Interviewer: The target is a DUF721 domain-containing protein from Rhodospirillales, possibly just one domain of it: MMIARWQVQARFGHKQAAIDLMRRWWREIAPQIGWRPEQVRILTGAVGERESAIDVEVEVADLAALGAAWARLAAAEGQDAWAAELEPHIVSGTPRWTVHRVL

The starting design is an 89-residue minibinder: GDEEIERLLERYRRLLARAQRPGLSKEEARAIFAQLGDVATELDRRLLGGDDYSFKMSFIKRMGHAEAVQIFTIQLLAIEEAFAQKRAQ

In silico complex, binder last:
């Protein structure tokens, strides 16, 4: 079992717009690649992390499953438009991925 | 067959190592990522059932160099795992 985490930092005054776009991704795009709501969490900083940070965590079986899901995103309706809508709300250079193995 | 997959993987690893060298210009990095996208597309089609160079290139246009390296690194590991599973059959 793996946790794939994508973190961005929202620009000042843009956090709610970024959160709304992340929630829309859950509703409209995630199902198209076979990801269910119980596999995904959206988190923000409370203590020890910046409040501007938004993390999306996805549970996947292994790295091959993650790669296959990413391959399916190209066929997902609305993915490219969503990415374009998100971009102005995010601080450039802050998006990053990490993958953790669940013990 | 497997020899061609191994050649593609070796090319991928070399391109990814070049992408991580310090001092790359934006133009040099973009050229390397385009070549990585081509190799990844071929490997995805053979091993992961995917076909999407266009998704990766669209995503790369919007992200920084470090995130692009992470995405191609994760993809390489996914491809290597799929290839190992294929060979074990």
């Amino acid at each position: 079992m793996m946790i794939a985490r994508w973190q961005v930092q929202a620009r000042f005054g843009h956090k709610q717009a970024a959160i709304d776009l992340m929630r829309r991704w859950w509703r409209e795009i995630a199902p198209q690649i076979g990801w269910r709501p119980e596999q995904v969490r959206i988190l923000t900083g409370a203590v020890g992390e910046r409040e501007s940070a938004i993390d999306v965590e996805v549970e996947v079986a292994d790295l091959a499953a993650l790669g296959a899901a990413w391959a399916r995103l190209a066929a997902a309706e609305g993915q490219d438009a969503w990415a374009a809508e998100l971009e102005p709300h995010i601080v450039s250079g802050t998006p990053r991925w990490t993958v953790h193995r669940v013990l | 067959g497997d020899e061609e997959i191994e050649r593609l993987l070796e090319r991928y690893r070399r391109l990814l190592a070049r992408a991580q060298r310090p001092g790359l210009s934006k133009e040099e990095a973009r050229a390397i990522f385009a070549q990585l996208g081509d190799v990844a597309t071929e490997l995805d089609r053979r091993l992961l059932g995917g076909d999407d160079y266009s998704f990766k290139m669209s995503f790369i246009k919007r992200m920084g160099h470090a995130e692009a390296v992470q995405i191609f690194t994760i993809q390489l590991l996914a491809i290597e795992e799929a290839f190992a599973q294929k060979r074990a059959q």

Designer: All structures and binding outcomes here are computed predictions, with no experimental measurement behind them.

Interviewer: Take Q70I, in the binder's fourth helix. Gln70 rests against the target's Arg96 and Trp97 and hydrogen-bonds to the Trp97 backbone. What happens?

Designer: The variant is a poorer predicted binder, with no reliable placement on the target. Isoleucine has no polar side-chain group, so it probably leaves that strand's backbone without a partner. The starting design remains the parent sequence, the best so far, on which each mutation is made.

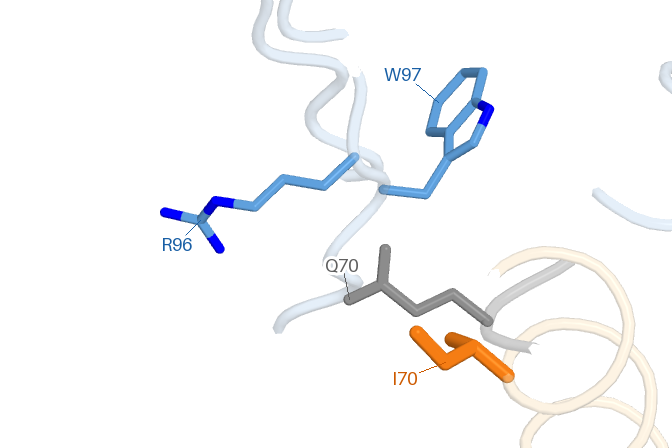
Q70I is shown with target Arg96 and Trp97, with the old side chain gray, the new one orange and the target's residues blue. In every panel, a dashed line is a polar contact in that particular model; some don't hold up in repeat predictions, and the text doesn't count them.

Interviewer: One turn along, Ile74 sits against the target's Trp70, Trp97 and Val99. What about I74A?

Designer: It is predicted to destabilize the complex and is dropped. The binder's placement is again uncertain, but a lone methyl group presumably cannot fill this hydrophobic patch.

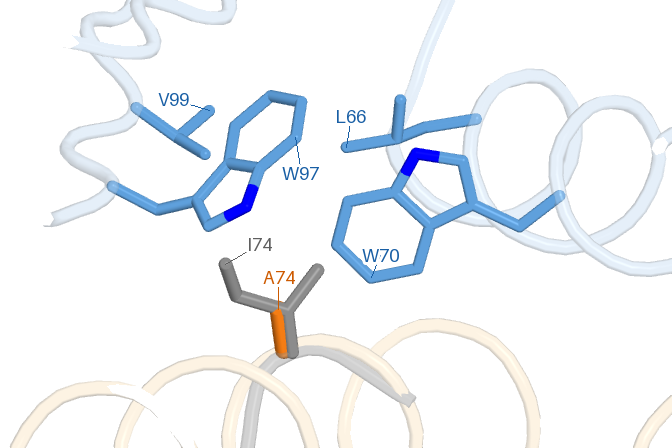
I74A is overlaid on the earlier design's pose, with target Leu66, Trp70, Trp97 and Val99.

Interviewer: Ile71, on the same helix, touches both target tryptophans, Trp70 and Trp97. How does I71M fare?

Designer: This is a better predicted binder and becomes the parent sequence. Met71 touches only Trp70. The binder's Phe59 gains contact with target Ala74, while its Glu67 and Ile74 stop packing against Trp97. Flexible, unbranched methionine may let the binder settle differently, though the contacts don't clearly explain the gain.

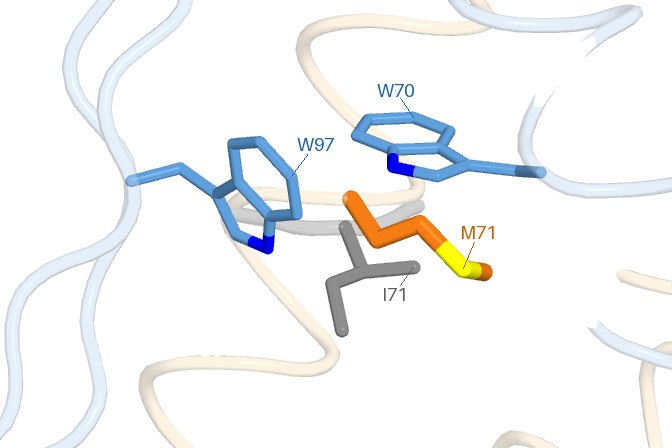
I71M is shown beside target Trp70 and Trp97.

Interviewer: In the binder's second helix, Asp44 has no lasting contact with the target. What does D44Y do?

Designer: It is predicted to stabilize the complex, so it stays. Tyr44 lies across the target's Gly67, Ala68 and Ala71 and hydrogen-bonds to the Gly67 backbone. The binder's Tyr53 and Ser54 also gain contacts, though its Arg62 loses a salt bridge to target Asp80. Glycine and alanine leave a flat, nonpolar helix face, which probably suits an uncharged neighbor better than a carboxylate.

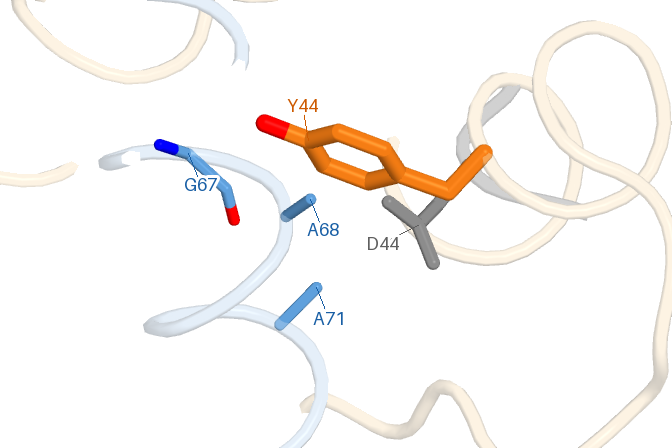
D44Y is shown with target Gly67, Ala68 and Ala71, with the old binder overlaid on the new pose.

Interviewer: And Y44L, replacing that ring and its hydrogen bond with leucine?

Designer: Predicted binding hardly changes, and Tyr44 is retained. Leu44 only grazes the same three target residues, while the binder's Tyr53 picks up Ala68. So the hydrogen bond looks dispensable, and the earlier gain may owe much to removing aspartate.

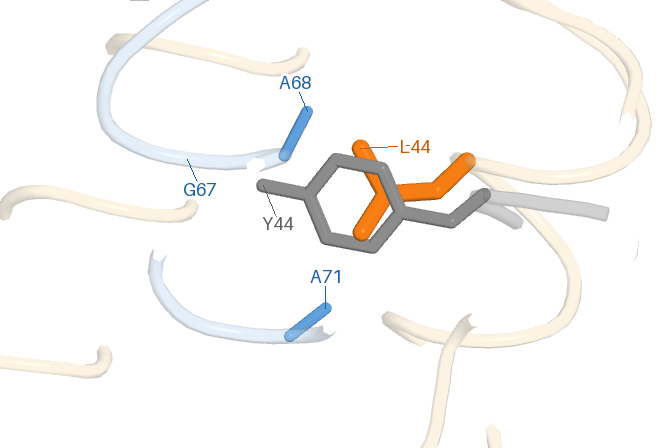
Y44L is shown against target Gly67, Ala68 and Ala71.

Interviewer: Tyr53, in a binder loop, leans on the target's Ala71 and Arg72. Does Y53F matter?

Designer: The prediction is essentially level, so the parent sequence stands. Phe53 makes the same contacts, suggesting that the ring does the work without needing a hydroxyl.

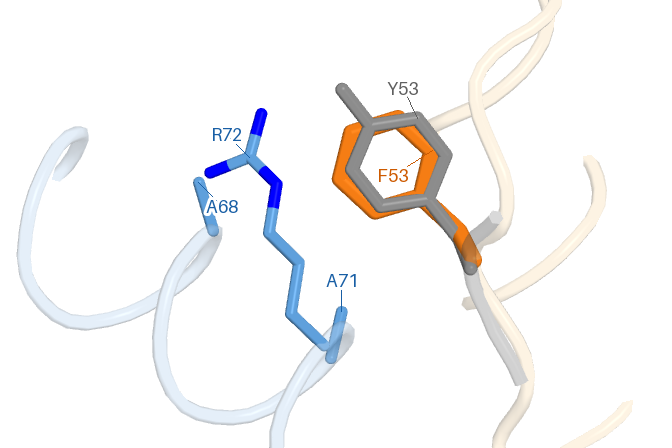
Y53F is shown with target Ala68, Ala71 and Arg72.

Interviewer: What about K26R? Lys26, in the binder's second helix, makes no regular contact with the target.

Designer: It is neither a better nor a poorer predicted binder, and Lys26 stays. Arginine doesn't engage the target either, and a swap that keeps the charge away from the interface should matter little.

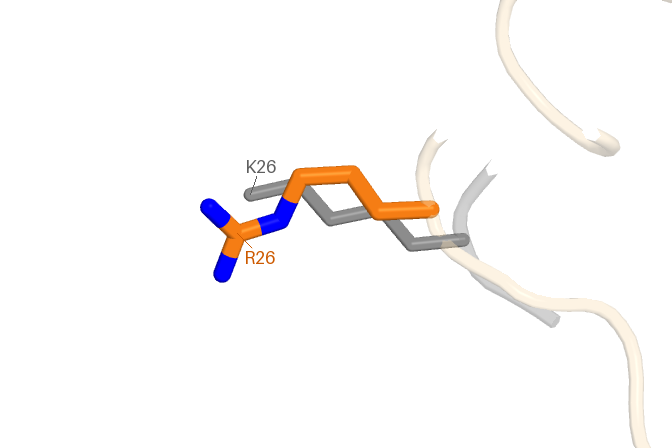
K26R is shown with no target residue near enough to draw.

Interviewer: Glu81, in the binder's fourth helix, touches the target's Asp62, Leu63 and Ala64. It hydrogen-bonds to the backbone of the latter two but shares Asp62's negative charge. How does E81Y come out?

Designer: It is a far poorer predicted binder and is discarded. Tyr81 still touches Asp62 and Ala64, but both backbone bonds disappear, as does the bond from the binder's Gln85 to Asp62. Leu63 and Ala64 begin a target helix, where backbone NH groups are exposed. A carboxylate caps such groups well, which likely outweighs the repulsion.

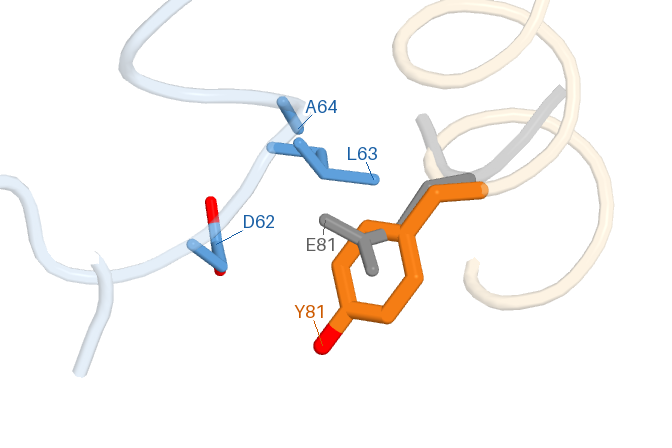
E81Y is shown with target Asp62, Leu63 and Ala64.

Interviewer: Back at Gln70, which still touches target Trp97 and bonds to its backbone, what does Q70K do?

Designer: It is predicted neither to stabilize nor to destabilize the complex, and is not adopted. Lys70 preserves both interactions, while the binder's Glu67 shifts from target Trp6 and Pro95 toward Arg96 and Trp97. Unlike isoleucine, lysine can donate a hydrogen bond, which may be why it is tolerated.

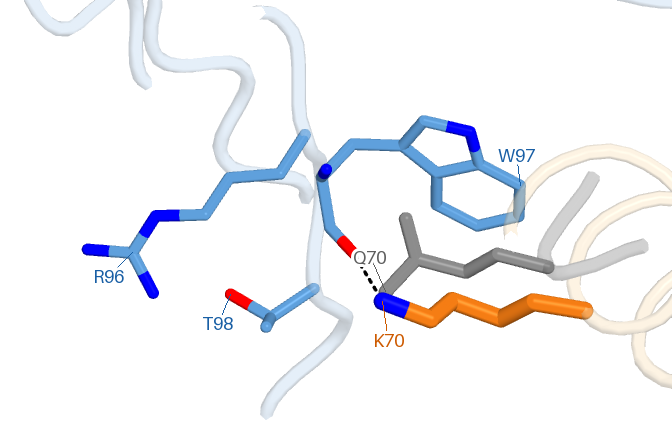
Q70K is shown alongside target Arg96, Trp97 and Thr98.

Interviewer: Ser58, in the binder's third helix, hydrogen-bonds to target Asp80. And with S58G?

Designer: Predicted binding holds steady, and serine stays. Gly58 scarcely reaches Asp80, but the binder's Arg62 regains its salt bridge to that residue. This, with new contacts from the binder's Tyr53 and Phe55, may offset the loss.

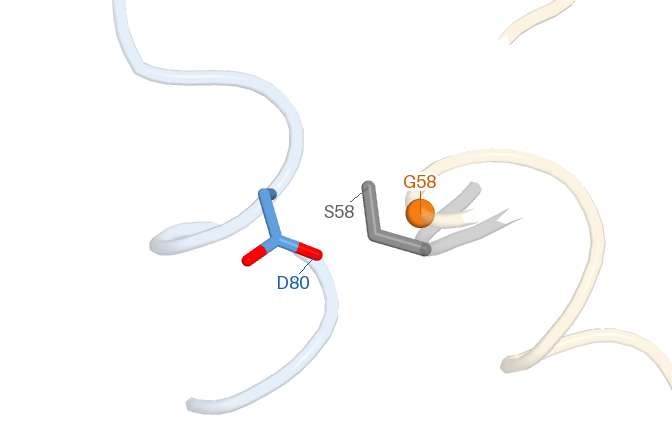
S58G is shown next to target Asp80.

Interviewer: The binder's loop residue Lys56 hydrogen-bonds to the backbone of target Ala74. What follows from K56L?

Designer: The mutation is predicted to destabilize the complex, so Lys56 remains. Leu56 finds no lasting contact, and the binder's Tyr44 loses much of its hold, despite gains at its Phe55 and Arg62. Lysine's amine can reach a carbonyl near the end of the target helix, perhaps positioning the loop in a way leucine cannot.

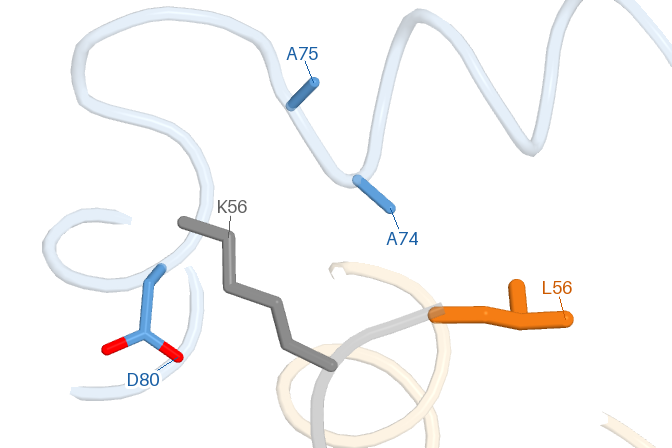
K56L is shown with target Ala74, Ala75 and Asp80.

Interviewer: Gln75, in the binder's fourth helix, just brushes the target's Gly67, Trp70 and Ala71. What about Q75E?

Designer: It is a comparable predicted binder, and the parent sequence is unchanged. Glu75 sits more firmly against Gly67 and Trp70, and the binder's Tyr53 bonds to target Arg72. Closer packing may be canceled by the cost of putting a charge against a nonpolar surface.

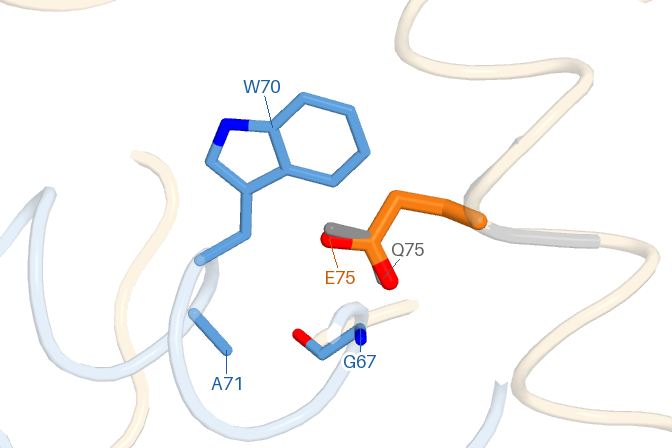
Q75E is shown with target Gly67, Trp70 and Ala71.

Interviewer: Q70N shortens the binder's Gln70, the partner of target Trp97 and its backbone, by one carbon. What is the result?

Designer: A better predicted binder, which takes over as the parent sequence. Asn70 makes the same hydrogen bond and packing, so the contacts alone don't account for it. A shorter amide may hold that bond with less loss of flexibility than glutamine or lysine, while isoleucine cannot offer it at all.

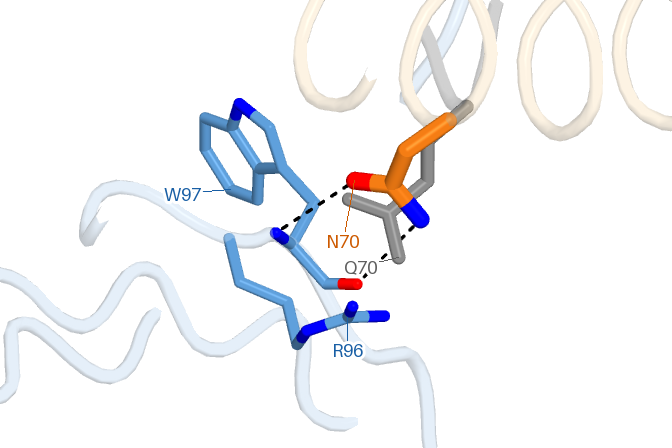
Q70N is shown beside target Arg96 and Trp97.

Interviewer: In the binder's loop, Phe55 lies on the target's Ala71 and Ala74. How does F55Y do?

Designer: It is predicted to stabilize the complex and is carried forward. Tyr55 covers the same alanines, while the binder's Ser58 now packs against target Asp80 and its Gln75 against Gly67. No hydrogen bond from the added hydroxyl to the target appears, so the benefit may come from subtly better seating.

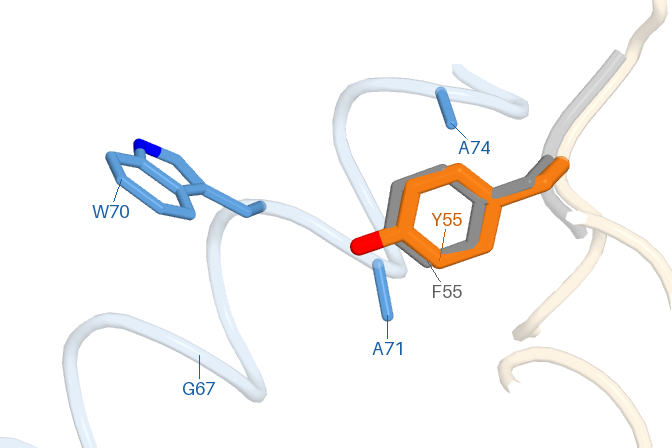
F55Y is shown with target Gly67, Trp70, Ala71 and Ala74.

Interviewer: Near the end of the binder's fourth helix, Gln85 hydrogen-bonds to target Asp62. What does Q85R bring?

Designer: It is predicted to destabilize the complex severely, and Gln85 stays. Arg85 does form a salt bridge with Asp62, so the contacts leave the drop unexplained. An exposed salt bridge often gains little over water, and the larger side chain might disturb the neighboring Glu81 cap on the binder.

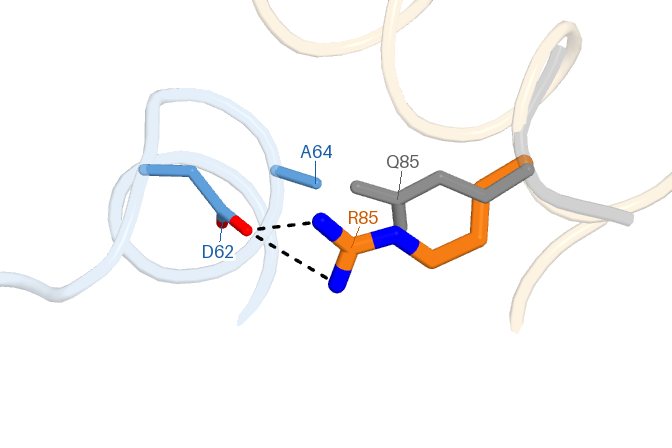
Q85R is shown with target Asp62 and Ala64.

Interviewer: And I74L? The binder's Ile74 is still packed against target Trp70, Trp97 and Val99.

Designer: That variant is a much poorer predicted binder and is set aside. Leu74 touches the same three residues, but other binder contacts go: Met71 with target Trp70, Gln75 with Gly67, and Glu81 with Asp62. Leucine branches farther from the backbone and may nudge the helix out of place. Together with the alanine result, this suggests that both size and shape matter.

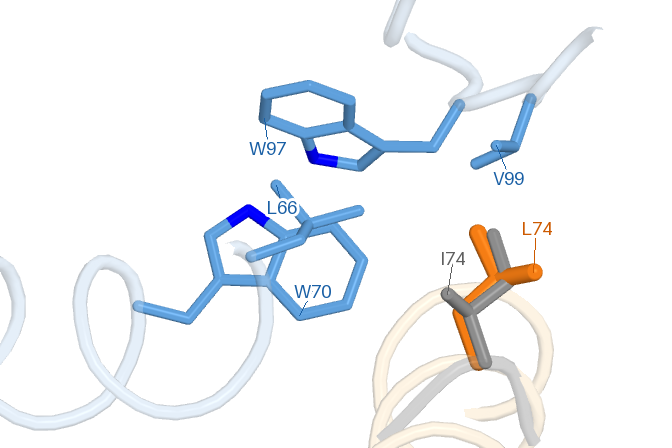
I74L is shown with target Leu66, Trp70, Trp97 and Val99.

Interviewer: Which design comes out best overall?

Designer: The one carrying D44Y, F55Y, Q70N and I71M, a far better predicted binder than the start, with a confidently modelled interface: GDEEIERLLERYRRLLARAQRPGLSKEEARAIFAQLGDVATELYRRLLGGDDYSYKMSFIKRMGHAEAVNMFTIQLLAIEEAFAQKRAQ

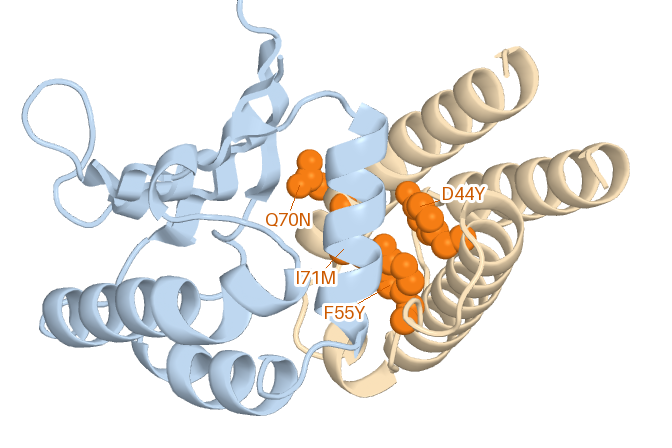
The whole final complex shows the target in pale blue and the binder in pale orange, with side chains that differ from the start as orange spheres.

Interviewer: So what does this target want from a binder?

Designer: The predictions favor a helix with closely fitted hydrophobic side chains: isoleucine at binder position 74 against target Trp70, Trp97 and Val99, and methionine at 71 against Trp70. On either side, they favor polar groups that satisfy the target's backbone, namely asparagine at 70 for Trp97 and glutamate at 81 for Leu63 and Ala64, with glutamine at 85 meeting Asp62.

Along the target's alanine-rich helix, they favor an uncharged residue such as tyrosine or leucine at binder position 44, an aromatic ring at 53, tyrosine at 55 and lysine at 56. Binder positions 26, 58 and 75 tolerate the substitutions tried.

They argue against shrinking or reshaping the binder's Ile74, and against putting hydrophobic residues in place of its backbone-bonding side chains at 56, 70 and 81. They also caution against designing by charge alone: near target Asp62, both removing the like charge and adding an opposite one give much poorer predicted binders.